Nanobody variants against a FeoA-like domain

The target is the ferrous iron transporter FeoA-like domain-containing protein.

Target sequence: MQTLREAKCGQTVTVVKITGEGATKRRIMDMGITKGTQIYIRKVAPLGDPVEVTVRGYELSIRKADAEIILVE

Starting nanobody, numbered sequentially along the chain: QLQLVESGGGLVQPGGSLRLSCEASGFTMRLPIMGWYRQAPGKQRELVAFIIVSGYTDYADSVKGRFTISRDNAKNTVYLQMNSLRPEDTAIYYCATNRHLTSDYRGAYKYWGKGTPVTVSS

Every structure and every effect on binding described here comes from computation, and none has been measured in an experiment.

The first mutant, S103D in CDR3, ranks lower than the starting design. The serine sits against target M31, I62 and D66, hydrogen bonding to D66 and the backbone of R63, while its own backbone bonds to target R27 and S61. The mutant cannot be placed reliably, so its contacts are unknown, but a carboxylate beside target D66 would plausibly be repelled. The starting design remains the incumbent.

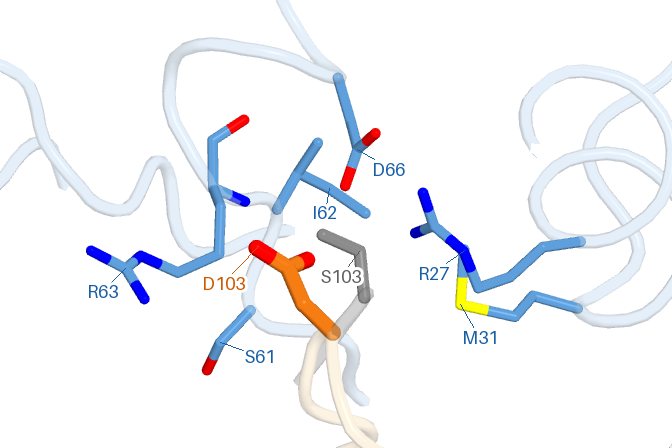
S103D, laid onto the earlier design's pose, with the old side chain gray, the new one orange and target R27, M31, S61, I62, R63 and D66 blue. Here and below, any dashes link polar atoms that lie close in one sampled model; the description keeps to bonds found in a majority of the models.

I52L, in CDR2, is predicted to boost binding. Isoleucine touches only target D30, whereas leucine also reaches M31. Moving the branch point outward seems to suit this patch, although binder D104 loses some close contact with target R63. This mutant becomes the incumbent.

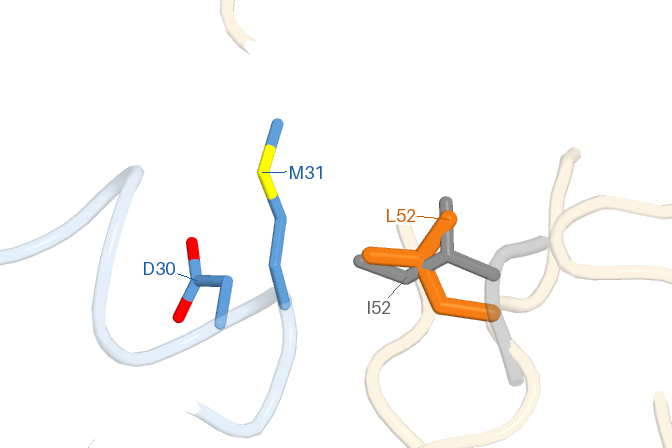
I52L beside target D30 and M31.

S54T, also in CDR2, outperforms the incumbent in silico. Threonine keeps the serine's hydrogen bond to the backbone of target D30 and now rests against D30 and M31, suggesting that the added methyl fills space without disturbing the hydroxyl. Elsewhere, binder M29 gains contact with target G57, and binder H100 with target E59. S54T is carried forward with I52L.

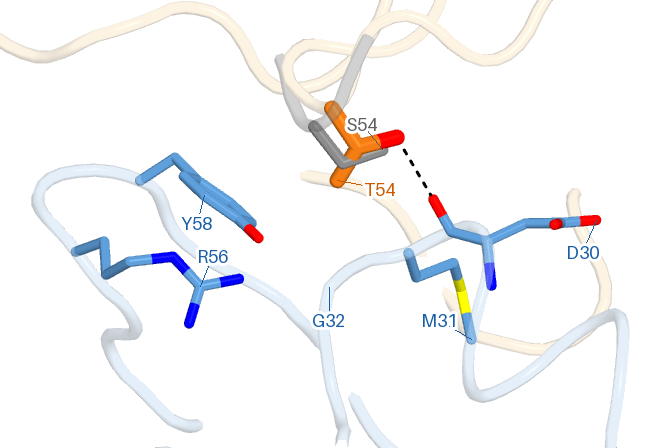
S54T with target D30, M31, G32, R56 and Y58.

Pairing M29Y in CDR1 with T102Q in CDR3 gives a mutant that ranks far lower. The methionine lies along target G57, Y58 and E59, but tyrosine finds no lasting contact. The threonine meets target S61 and R63, while glutamine only grazes S61. Binder R30 also loses its backbone bond to target G57, and binder D104 its salt bridge to target R63. Either mutation could be responsible, and neither is kept.

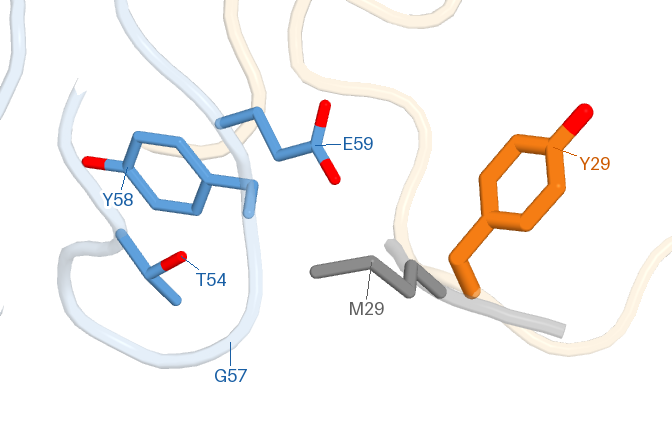
M29Y with target T54, G57, Y58 and E59.

With L101M and D104E, both in CDR3, the nanobody is expected to be a much weaker binder. Like leucine, methionine touches target M31 and L60 and pairs its backbone with E59 and S61. Glutamate keeps the salt bridge to target R63 but loses the aspartate's snug fit against it. These small differences do not explain so large a drop.

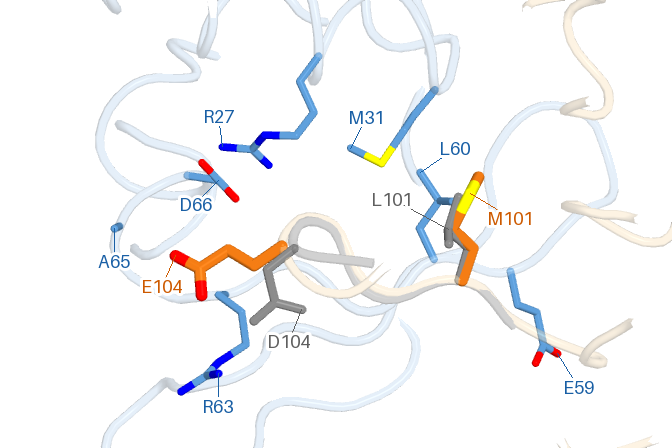
L101M and D104E among target R27, M31, E59, L60, R63, A65 and D66.

The M29F and S103D mutant is far less likely to bind, by the model. No dependable complex emerges to show what replaces the methionine's contacts around target Y58 or the serine's bonds around target D66. S103D is a suspect from its earlier result alone, but the share of M29F is unknown.

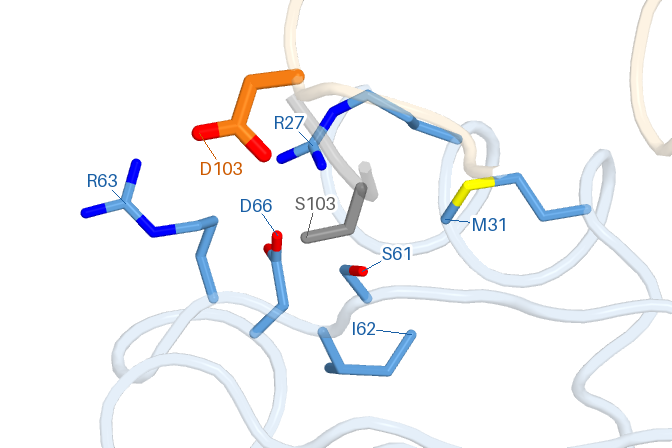
S103D, laid onto the earlier design's pose, with target R27, M31, S61, I62, R63 and D66.

M29K with S103F underperforms by a wide margin in silico. Lysine merely brushes target G57 and E59 and no longer meets Y58. Phenylalanine spreads across target R27, I28, M31, L60, I62 and D66, but gives up the serine's hydrogen bonds to S61, R63 and D66. Binder L52 also comes away from target D30 and M31. The broader contact apparently cannot offset the combined losses.

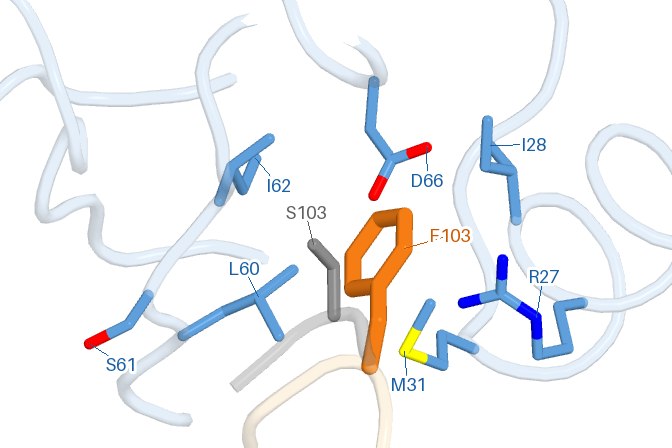
S103F with target R27, I28, M31, L60, S61, I62 and D66.

Together, Y56N in CDR2 and Y105W in CDR3 are predicted to diminish binding. Asparagine exchanges the tyrosine's packing against target D30 for a hydrogen bond. Tryptophan fails to hold the contact that binder Y105 makes with target R27, and binder L52 parts from target M31. The lost packing may outweigh the new bond, though the mutations cannot be judged separately.

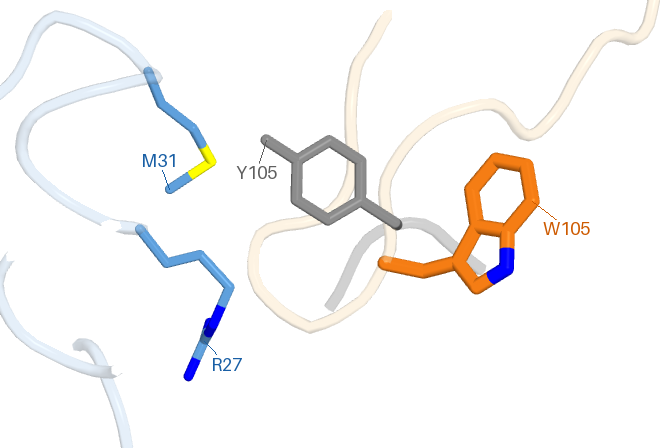
Y105W with target R27 and M31.

Combining M29L with S103D ranks far below the incumbent. Leucine retains target G57 and E59 but misses Y58. Aspartate has no stable partner in place of the serine's network, and neighbouring D104 loses its salt bridge to target R63. This fits the idea that an acid is unwelcome near target D66, without clearing M29L.

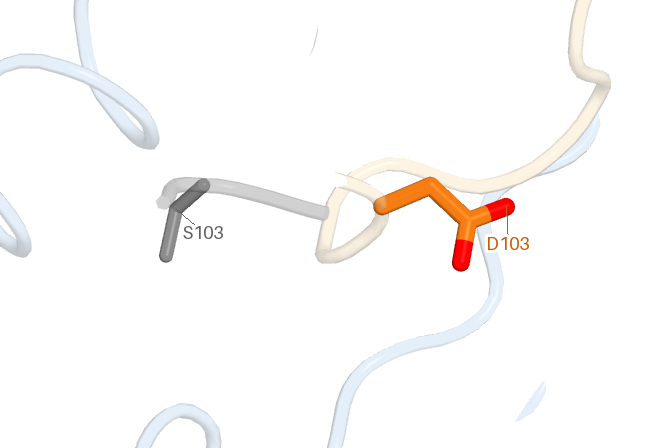
S103D, with the old binder laid onto the new pose and no target residue near enough to draw.

Y56K plus S103P is predicted to diminish binding sharply. Lysine stays against target D30 and adds a salt bridge to it. Proline, however, touches only target R63 and makes none of the serine's hydrogen bonds, as might be expected of a residue lacking both a hydroxyl and a backbone NH. On either side, binder T102 loses target S61 and binder D104 its salt bridge. Proline is the likelier cause, though it is not tested alone.

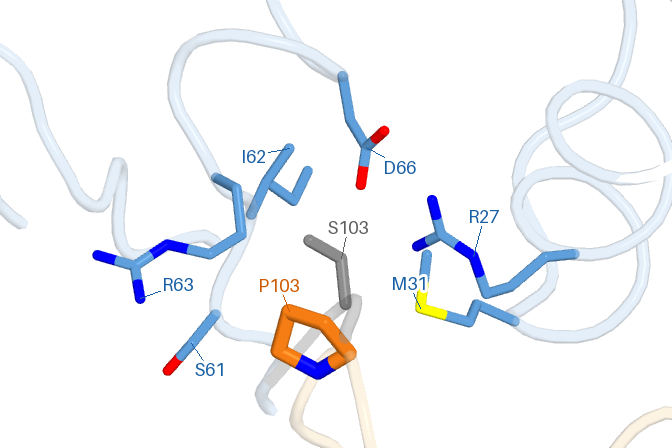
S103P with target R27, M31, S61, I62, R63 and D66.

A mutant carrying V53Y in CDR2 and L101Q in CDR3 ranks much lower. Tyrosine leans on target Y58 as valine does, and glutamine preserves the leucine's contacts and backbone bonds. Only the contact between binder M29 and target G57 disappears, so the contacts explain little. One possible cost is burying a polar amide against the nonpolar target M31 and L60.

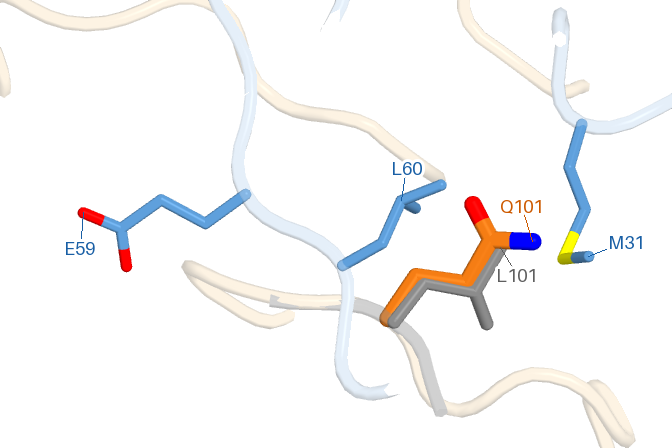
L101Q beside target M31, E59 and L60.

T102N on its own makes the nanobody far less likely to bind, by the model. Where threonine fits against target S61 and R63, asparagine only skims M31, L60 and S61. Binder S103 also loses packing with target D66, and binder L52 with target D30. The compact, branched threonine may hold this stretch of CDR3 in shape, which would also fit the weak contact of glutamine here.

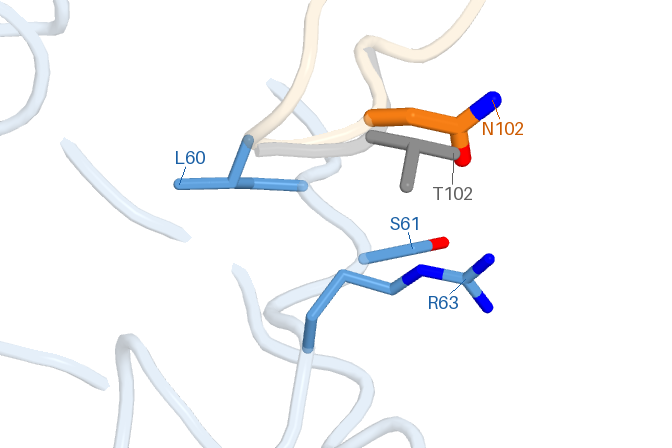
T102N with target L60, S61 and R63.

H100K and S103P, both in CDR3, together underperform heavily in silico. Histidine contacts target E59, while lysine extends to L60 and S61 as well and forms a salt bridge with target E52. Proline again reduces the serine's network to a contact with target R63, and binder M29, L52 and T102 all shed contacts. Any benefit of the salt bridge appears to be swamped.

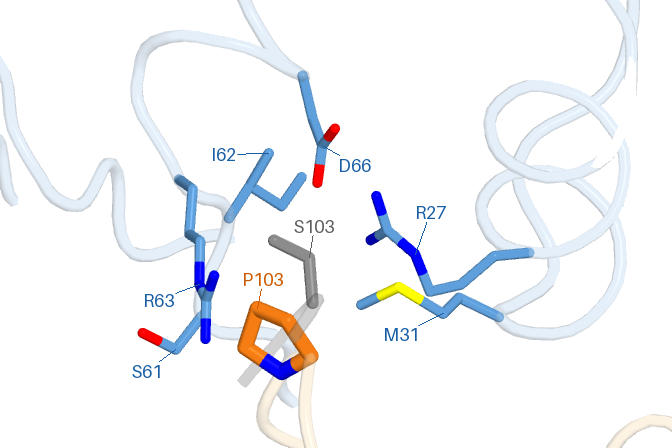
S103P among target R27, M31, S61, I62, R63 and D66.

With V53Y and H100K, the nanobody is expected to be a stronger binder. Lysine keeps the histidine's contact with target E59 and bridges to target E52, bringing positive charge to an acidic patch. Tyrosine replaces valine against target Y58, which binder R30 now touches too, although binder M29 loses target G57 and binder T54 loses target M31. Neither mutation can take sole credit, but the result points to L101Q and S103P as the likely liabilities in their earlier pairings. V53Y and H100K both join the incumbent.

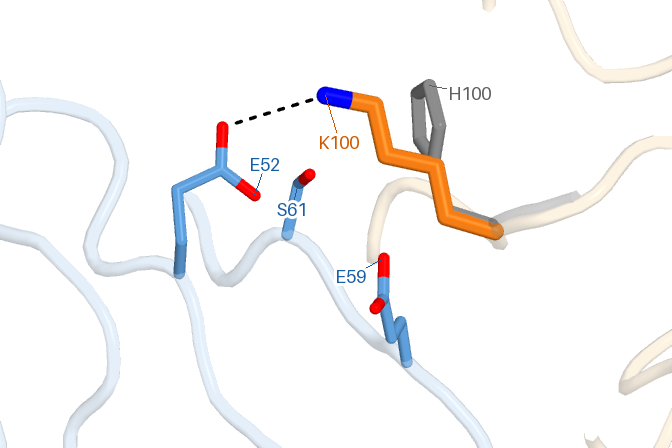
H100K with target E52, E59 and S61.

Y53W ranks far lower than this new incumbent. Tryptophan keeps the tyrosine's contact with target Y58 and adds R56, while binder Y105 gains target M31. These contacts do not account for the decline. A site that accommodates valine and tyrosine may simply take the larger indole poorly.

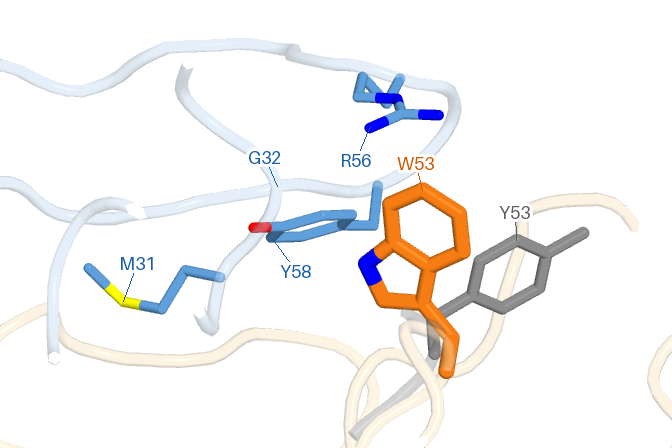
Y53W with target M31, G32, R56 and Y58.

Y56K and S103P, now made on the updated incumbent, underperform in silico. Lysine touches target D30 as tyrosine does, this time without a salt bridge. Proline meets target S61 and R63 but forfeits the serine's hydrogen bonds, and binder T102 loses both of those target residues. Disruption of CDR3 is again the plausible reason.

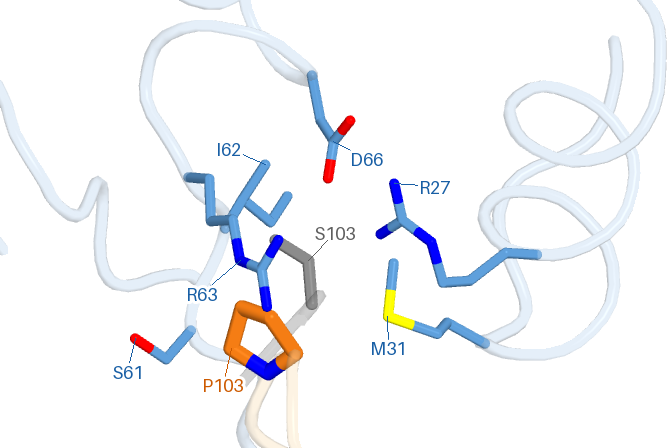
S103P shown with target R27, M31, S61, I62, R63 and D66.

The best design overall carries I52L, V53Y, S54T and H100K. It ranks far higher than the start, and its interface is predicted with confidence.

Final sequence: QLQLVESGGGLVQPGGSLRLSCEASGFTMRLPIMGWYRQAPGKQRELVAFILYTGYTDYADSVKGRFTISRDNAKNTVYLQMNSLRPEDTAIYYCATNRKLTSDYRGAYKYWGKGTPVTVSS

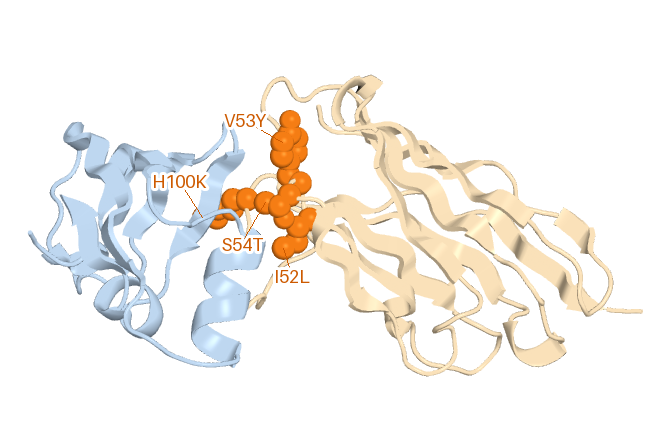
The whole final complex, with the target pale blue, the binder pale orange and side chains that differ from the start as orange spheres.

The predictions favor a binder whose CDR3 pairs backbone to backbone with the target strand at E59 and S61. Along that loop they prefer nonpolar L101 against target M31 and L60, compact T102 beside target S61 and R63, and the small hydroxyl of S103 bonding to target D66. Binder D104 supplies an acid for target R63, and binder Y105 rests on target R27. In CDR2, L52 and T54 each improve the modelled fit around D30 and M31 of the target helix. Binder K100, facing target E52, and binder Y53, facing target Y58, are favored as a pair, with M29, R30 and P32 of CDR1 also gathered around that target tyrosine.

The clearest things to avoid, each predicted to be harmful alone, are aspartate at binder position 103, asparagine at 102 and tryptophan at 53. Proline or phenylalanine at 103, and the replacements tried for binder M29, Y56, L101, D104 and Y105, rank lower too, but are tested only in pairs. Extra contact or a new salt bridge never rescues a mutant that gives up the hydrogen bonds of S103.